# Paired substitutions in a nanobody against a helix-turn-helix protein

Target, a putative DNA-binding protein with a helix-turn-helix domain, from a viral metagenome: MKRRNDMDVCADILRTVKEKGGAKKTHLVYGANLNFKMVNRYMKRLLIAGLVVHEAGHGSRDRGLYNITEEGETYLKRYMDATDMLGPMVEVSA

Binder, the starting nanobody: EVQLVESGGGVVQPGGSLRLSCVASRISVRDKVMAWYRQTPGNQRDWLATIAVRGSTYYADSVKGRFTVSRDNAKNTVYLQMNSLRPEDTALYYCRDDLDGYWGQGTLVTVSS

The predicted pose of the binder on its target:
Amino acid sequence: MKRRNDMDVCADILRTVKEKGGAKKTHLVYGANLNFKMVNRYMKRLLIAGLVVHEAGHGSRDRGLYNITEEGETYLKRYMDATDMLGPMVEVSA
Amino acid sequence: EVQLVESGGGVVQPGGSLRLSCVASRISVRDKVMAWYRQTPGNQRDWLATIAVRGSTYYADSVKGRFTVSRDNAKNTVYLQMNSLRPEDTALYYCRDDLDGYWGQGTLVTVSS
């Protein structure tokens, strides 16, 4: 079973937010493969770190949207650059 | 009980400036993600600016370069400096603790000739 560390989860969330151009919590449940409790925990951490902003409001049943910040884009770029240094997984052939 | 109290709204001519204040009680603004929003009649509240815990600031495109959010931890206060005001900036302005979901009551800004 592949385990995601916190950096992997944060990258999955940020990618989902960026791809959606603004994401609801439900998008993050499915897009980052998390339950609502974990989404709430990670989103609080991302808000504190300044990697996302929450555009709260009364649309969509008062849920608002999360959007990526410049700092969040930097995190995602650095994450992808680090991952790219390892290259793609090498499959073992018979 | 957490309270956020906005002040500094008023009537100003186009091109003028105002500074809004948001004084918090029962929370410390140092530890929160604080934001400003505004609402015009018949519309939803629009996000304007955010100041993160570490001090980074973020702005909606409509106000970038004209508005500046800042905070004074000693006074437990968040500010919105609004410059180059336009008639479309006329709205009720709200402060929010975006981390915990607390709203202020709003302060009215009117920009008219």

Numbering is sequential along each chain, so nanobody positions do not follow an antibody scheme. The stronger or weaker binding reported here is scored on predicted structures; neither the structures nor the outcomes are measured.

The modelled site runs from a target helix (K44, L47, I48, A49) through a loop (G50, L51) into strand residues V53, H54 and E55, then A56 and H58. T69 and E71 lie alongside. It is largely hydrophobic, with charge at K44, E55 and E71.

In the starting design, CDR1 residue V33 sits against L47. From CDR2, T50 touches target V53, V53 touches I48, and Y58 hydrogen-bonds to the backbone of G50 while covering G50, V53, T69 and E71. From CDR3, L99 rests on K44, L47 and I48, and R96 meets A56. Framework residues Y37, Q44, R45, W47 and W103 hold the edge formed by V53 to H58.

Each candidate below carries two substitutions and is compared with the incumbent, the best design at that point. When the model settles on no reliable pose, the new contacts cannot be read.

## 1. Positions 50 and 58

With T to D at position 50 and Y to N at position 58, both in CDR2, predicted binding comes out far weaker than for the starting design, which remains the incumbent. T50 touches target V53, and Y58 spans G50, V53, T69 and E71. The model finds no reliable pose for the replacements. A likely factor is the charge that D50 brings up against hydrophobic V53, though N58 could equally be responsible.

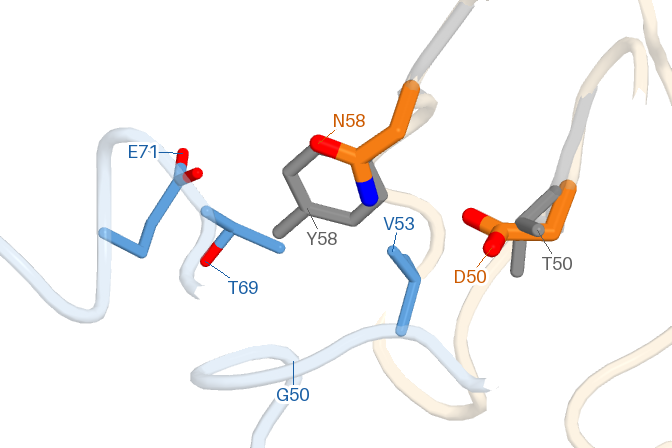
Close-up of Y58N and T50D laid onto the earlier pose, with the old side chains gray, the new ones orange and target residues G50, V53, T69 and E71 blue. Each close-up shows one of several predicted models, with close polar atoms joined by dashes; the discussion ignores those that don't recur across predictions.

## 2. Positions 56 and 58

Were the binder to take on S to H at position 56 and Y to H at position 58, the expected result would be an improvement in binding. Both CDR2 substitutions are carried forward. S56 makes only slight contact with E71, whereas H56 rests firmly against it. H58 gives up the tyrosine's hydrogen bond to the G50 backbone and gains one to E71, still touching G50, V53 and T69. Framework R45 loses its contact with target H58. Histidine, polar and sometimes positively charged, plausibly suits acidic E71, but the two changes are not separated.

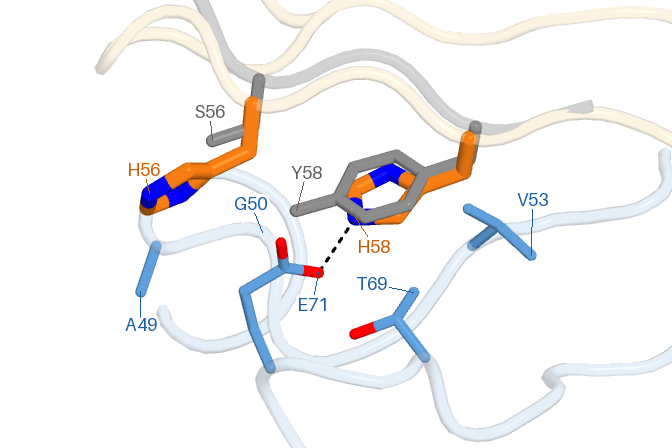
Close-up of Y58H and S56H, with target residues A49, G50, V53, T69 and E71.

## 3. Positions 58 and 99

With H to D at position 58 (CDR2) and L to P at position 99 (CDR3) introduced, the predicted affinity of the binder for the target falls sharply, and the incumbent stands. H58 hydrogen-bonds to E71, and L99 lies on K44 and I48. Neither replacement has a dependable modelled position. D58 would put a negative charge near acidic E71, a probable source of repulsion, but P99 may also contribute.

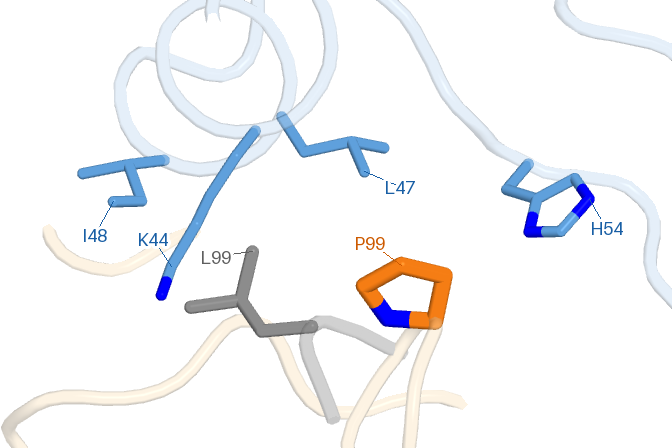
Close-up of L99P laid onto the earlier pose, with target residues K44, L47, I48 and H54.

## 4. Positions 52 and 100

When A to W at position 52 (CDR2) and D to E at position 100 (CDR3) are introduced, the complex with the target is predicted to be far weaker, and neither is kept. A52 lies lightly near L47, I48 and G50, and D100 only grazes K44. No trustworthy pose emerges for either new residue. Tryptophan is much larger than alanine and may crowd this spot. E100 keeps the original charge, but its share of the loss is unknown.

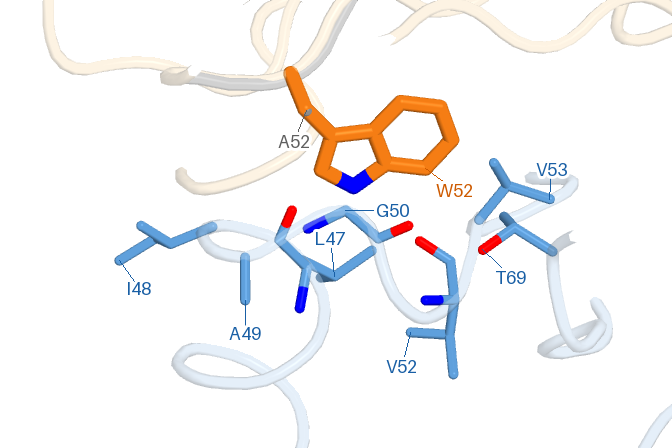
Close-up of A52W laid onto the earlier pose, with target residues L47, I48, A49, G50, V52, V53 and T69.

## 5. Positions 33 and 52

With V to T at position 33 (CDR1) and A to V at position 52 (CDR2), predicted binding comes out far weaker than for the incumbent, which is unchanged. V33 rests on L47, and A52 has light contact with L47, I48 and G50. The model is not sure where either new side chain goes. Threonine is more polar than valine, which may suit L47 less well, but V52 cannot be ruled out as the cause.

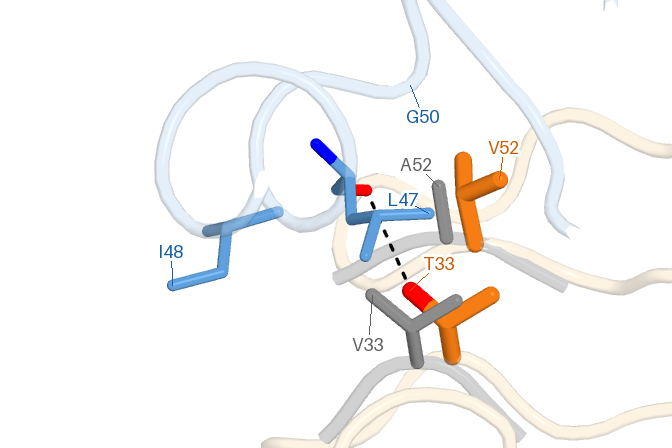
Close-up of V33T and A52V, with target residues L47, I48 and G50.

## 6. Positions 58 and 99, aromatic and amide

Were the binder to take on H to F at position 58 and L to Q at position 99, the result would be a large predicted loss of binding, so the incumbent stays. H58 bonds to E71 and touches G50, V53 and T69; L99 covers K44 and I48. The modelled pose is too uncertain to show what replaces these contacts. One plausible reason is that Q99 sets a polar side chain against hydrophobic I48, though F58 is changed at the same time.

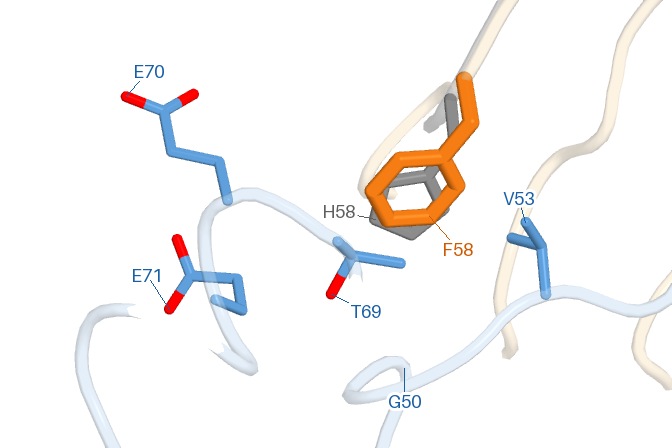
Close-up of H58F, with target residues G50, V53, T69, E70 and E71.

## 7. Positions 52 and 58

With A to M at position 52 and H to N at position 58 introduced, the computed affinity of the binder for the target drops far below the incumbent's, and both CDR2 residues revert. A52 sits lightly by L47, I48 and G50, while H58 holds E71. Neither replacement is placed with confidence. Asparagine is smaller than histidine and may not fill the same space, but M52 is an equally open explanation.

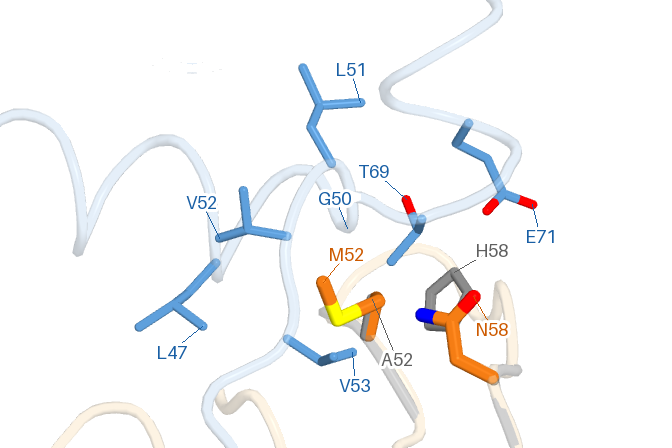
Close-up of H58N and A52M laid onto the earlier pose, with target residues L47, G50, L51, V52, V53, T69 and E71.

## 8. Positions 58 and 99, lysine and methionine

When H to K at position 58 and L to M at position 99 are introduced, the complex with the target is modelled as far weaker, and the incumbent is retained. H58 hydrogen-bonds to E71, and L99 rests on K44 and I48. No reliable new pose is available. The result is not obvious from chemistry: K58 could attract E71, and M99 remains hydrophobic. The contacts do not explain the loss.

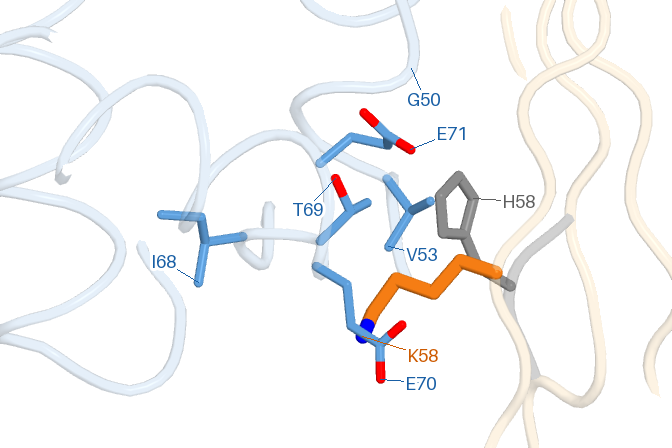
Close-up of H58K, with target residues G50, V53, I68, T69, E70 and E71.

## 9. Positions 56 and 99

With H to R at position 56 (CDR2) and L to I at position 99 (CDR3), predicted binding comes out weaker than for the incumbent, which stands. This time the pose can be read. R56 still touches E71 and adds a salt bridge to it. I99 keeps K44 and I48 and also meets L47. On contacts alone this looks at least as good as before, so they do not explain the loss.

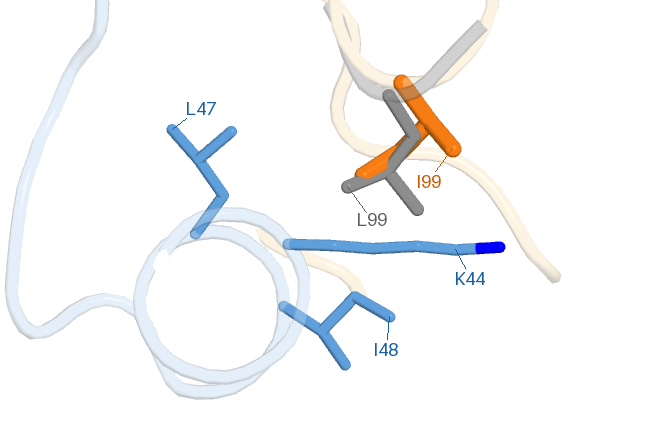
Close-up of L99I, with target residues K44, L47 and I48.

## 10. Positions 52 and 58, proline and phenylalanine

Were the binder to take on A to P at position 52 and H to F at position 58, the result would be a large loss of binding, by prediction. Neither is carried forward. P52 makes firmer contact with G50 than A52 does. F58 touches G50, T69 and E71 but loses target V53 and the hydrogen bond to E71, while H56 gains a hydrogen bond to E71. Phenylalanine's side chain cannot replace histidine's polar interaction, a plausible reason for the loss.

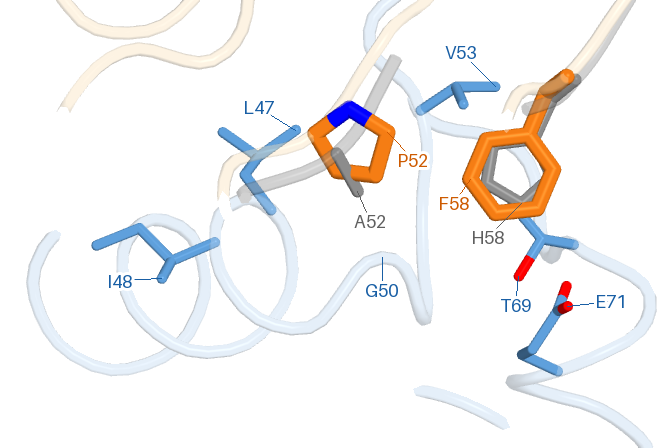
Close-up of H58F and A52P, with target residues L47, I48, G50, V53, T69 and E71.

## 11. Positions 96 and 100

With R to E at position 96 and D to A at position 100 introduced, both in CDR3, the predicted affinity of the binder for the target falls steeply, and the incumbent stays. R96 lies against A56, and D100 has slight contact with K44. The model gives neither new residue a dependable position. Position 96 changes from positive to negative, which may matter, but the contacts do not settle the cause.

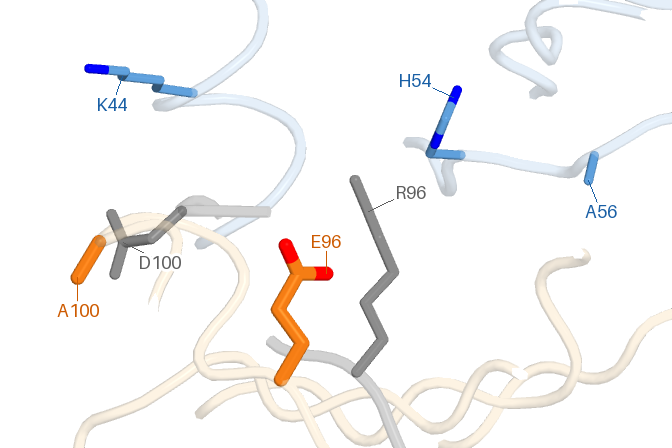
Close-up of R96E and D100A, with target residues K44, H54 and A56.

## 12. Positions 50 and 99

When T to P at position 50 (CDR2) and L to Y at position 99 (CDR3) are introduced, the complex with the target is expected to be far weaker, and the incumbent is unchanged. T50 touches target V53, and L99 covers K44 and I48. No confident arrangement replaces them. Tyrosine is bulkier and more polar than leucine, so it may fit poorly by I48, though P50 could share the blame.

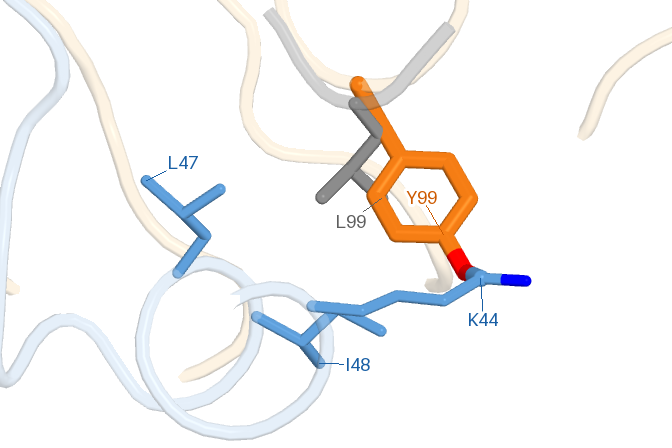
Close-up of L99Y, with target residues K44, L47 and I48.

## 13. Positions 54 and 99

With R to H at position 54 (CDR2) and L to P at position 99 (CDR3), predicted binding comes out far weaker than for the incumbent, which is kept. R54 only skims I48, while L99 rests on K44 and I48. Their replacements have no reliable pose. Proline is smaller than leucine and may cover less of this surface. The role of H54 in the binder is not isolated.

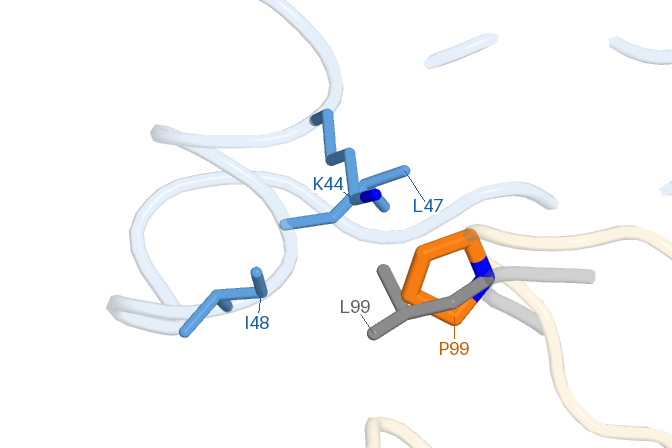
Close-up of L99P, with target residues K44, L47 and I48.

## 14. Positions 52 and 96

Were the binder to take on A to P at position 52 (CDR2) and R to F at position 96 (CDR3), the predicted result would be an improvement in binding. Both are carried forward. P52 presses against G50, and F96 keeps the contact with A56. Elsewhere, V33 reaches I48, Q44 hydrogen-bonds to target H58, and binder V53 forms a backbone-to-backbone hydrogen bond with I48. Binder H58 loses target V53. A hydrophobic ring in place of a charged chain plausibly suits A56, but the gain belongs to the pair.

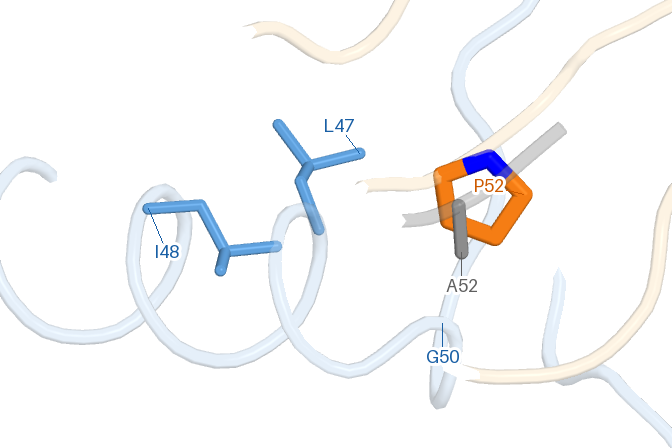
Close-up of A52P, with target residues L47, I48 and G50.

## 15. Positions 55 and 98

With G to Y at position 55 (CDR2) and D to G at position 98 (CDR3) introduced, the computed affinity of the binder for the target falls far below the incumbent's, and both are dropped. G55 has slight contact with E71, while D98 hydrogen-bonds to H54 and rests against it. The new pose is unreliable. Glycine has no side chain with which to replace aspartate's interaction, a likely contributor, but Y55 is untested alone.

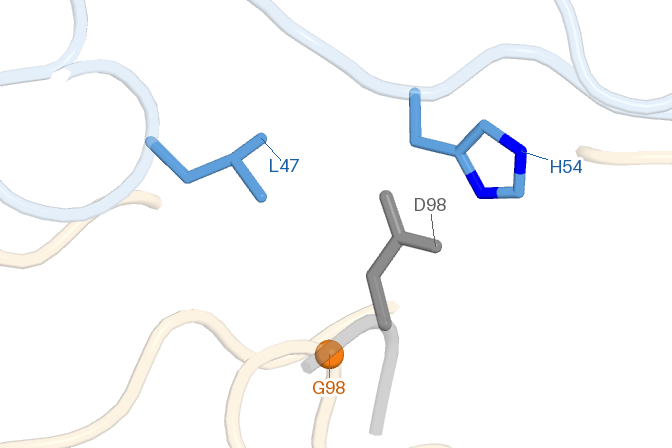
Close-up of D98G, with target residues L47 and H54.

## 16. Positions 53 and 98

When V to A at position 53 (CDR2) and D to S at position 98 (CDR3) are introduced, the complex with the target is predicted to be far weaker, and the incumbent remains. A53 keeps both the backbone hydrogen bond and the contact with I48. S98 has no lasting contact with the target, so the bond from D98 to H54 disappears. Serine is smaller and uncharged, which plausibly accounts for that, although A53 also offers less hydrophobic surface.

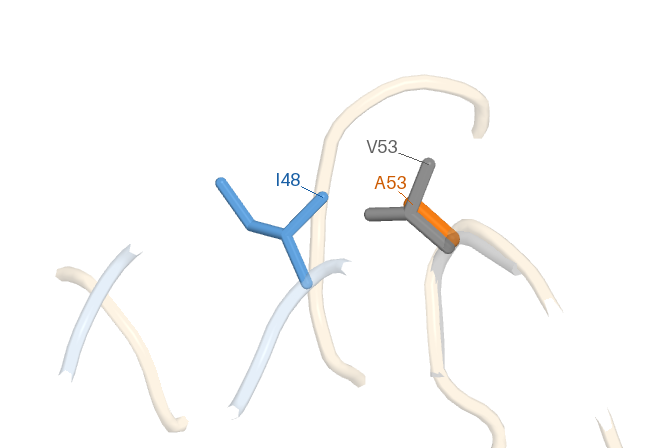
Close-up of V53A, with target residue I48.

## 17. Positions 54 and 55

With R to L at position 54 and G to R at position 55, both in CDR2, predicted binding comes out stronger than for the incumbent, and both are carried forward. L54 keeps the backbone hydrogen bond with I48 and now lies against I48 and A49. R55 hydrogen-bonds to the backbone of A49 and touches A49 and E71, where G55 made only slight contact with E71. H56 loses its contact and backbone hydrogen bond to E71. Hydrophobic L54 and positively charged R55 plausibly suit their new neighbors, but their effects are not separated.

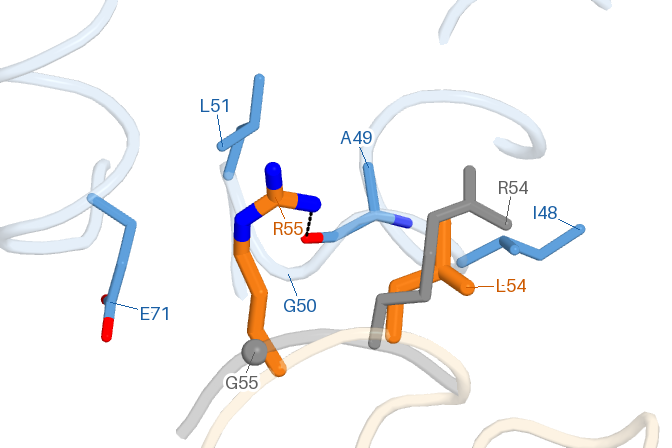
Close-up of R54L and G55R, with target residues I48, A49, G50, L51 and E71.

## 18. Positions 53 and 58

Were the binder to take on V to T at position 53 and H to Y at position 58, both in CDR2, the result would be a large predicted loss of binding. The incumbent stands. T53 keeps its contact and backbone hydrogen bond with I48. Y58 still touches T69 but exchanges the hydrogen bond to E71 for one to the backbone of G50, and H56 regains contact with E71. Losing H58's polar link to E71 may matter, as may the more polar T53.

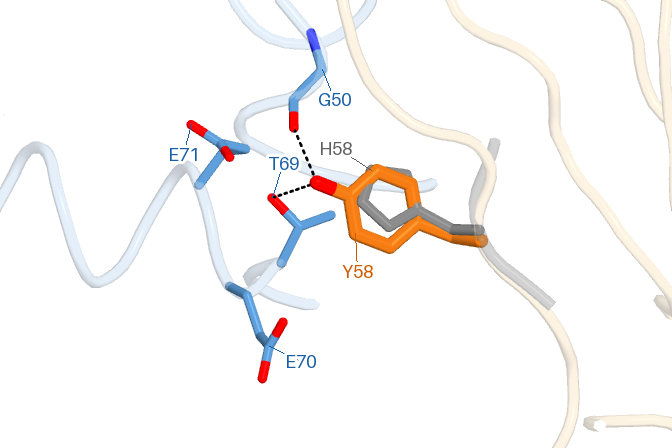
Close-up of H58Y, with target residues G50, T69, E70 and E71.

## 19. Positions 53 and 55

With V to M at position 53 and R to M at position 55 introduced, the predicted affinity of the binder for the target falls sharply, and neither CDR2 substitution is kept. M53 preserves the contacts with I48. M55 still touches A49 but loses the hydrogen bond to its backbone and the contact with E71, while H58 gains G50. Uncharged methionine cannot offer E71 the attraction arginine can, a plausible reason, with M53 a possible second factor.

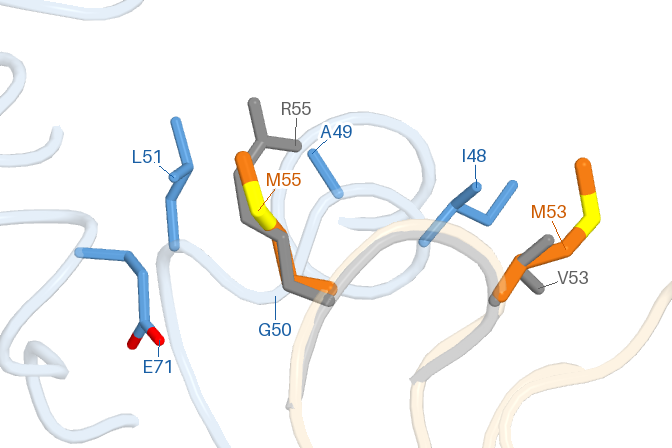
Close-up of R55M and V53M, with target residues I48, A49, G50, L51 and E71.

## The final design

The best design overall is the one formed at candidate 17. It differs from the start by A52P, R54L, G55R, S56H, Y58H and R96F, and is predicted to bind far better, with moderate confidence in the modelled interface.

Final nanobody sequence: EVQLVESGGGVVQPGGSLRLSCVASRISVRDKVMAWYRQTPGNQRDWLATIPVLRHTHYADSVKGRFTVSRDNAKNTVYLQMNSLRPEDTALYYCFDDLDGYWGQGTLVTVSS

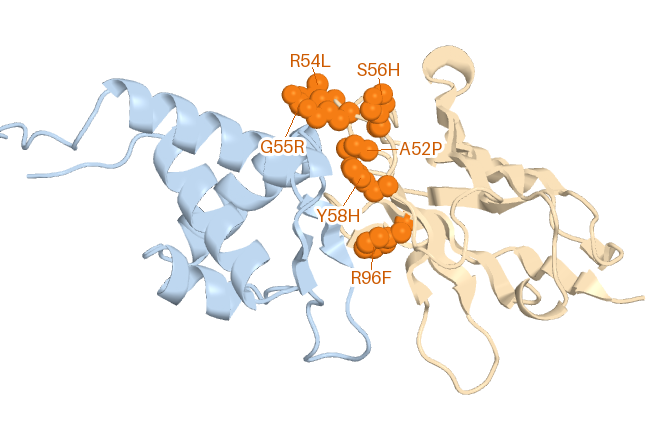
The whole final complex, with the target pale blue, the binder pale orange and the side chains that differ from the start shown as orange spheres.

## What this target wants from a binder

The predictions favor a CDR2 that follows the target from I48 to E71. Against I48, A49 and G50 they favor compact hydrophobic residues: V53, L54 and P52. Every replacement of V53 (A, T or M) comes with a large loss even though its contacts persist, but always beside a second change. At position 52, W, V and M appear only in losing pairs; proline loses beside F58 and gains beside F96, so its benefit depends on context or partner.

Near E71, polar or positively charged side chains are favored, notably H58 and R55. D, N, F, K and a return to Y at position 58 all accompany large losses, so positive charge alone is not enough. H56 arrives in a winning pair, although its contact with E71 is gone from the final model.

In CDR3, L99 is best left alone: P, Q, M, I and Y all appear in weaker candidates, with isoleucine's pair losing least. D98, which bonds to H54, is worth keeping, since G and S both accompany large losses. F96 is favored against A56, where glutamate's pair fails.

More tentatively, V33, T50 and D100 also look better unchanged. Above all, the predictions advise against negative charge near E71 and polar replacements on the hydrophobic patch around L47 and I48. Because every candidate changes two positions, these preferences remain inferences until single substitutions are tested.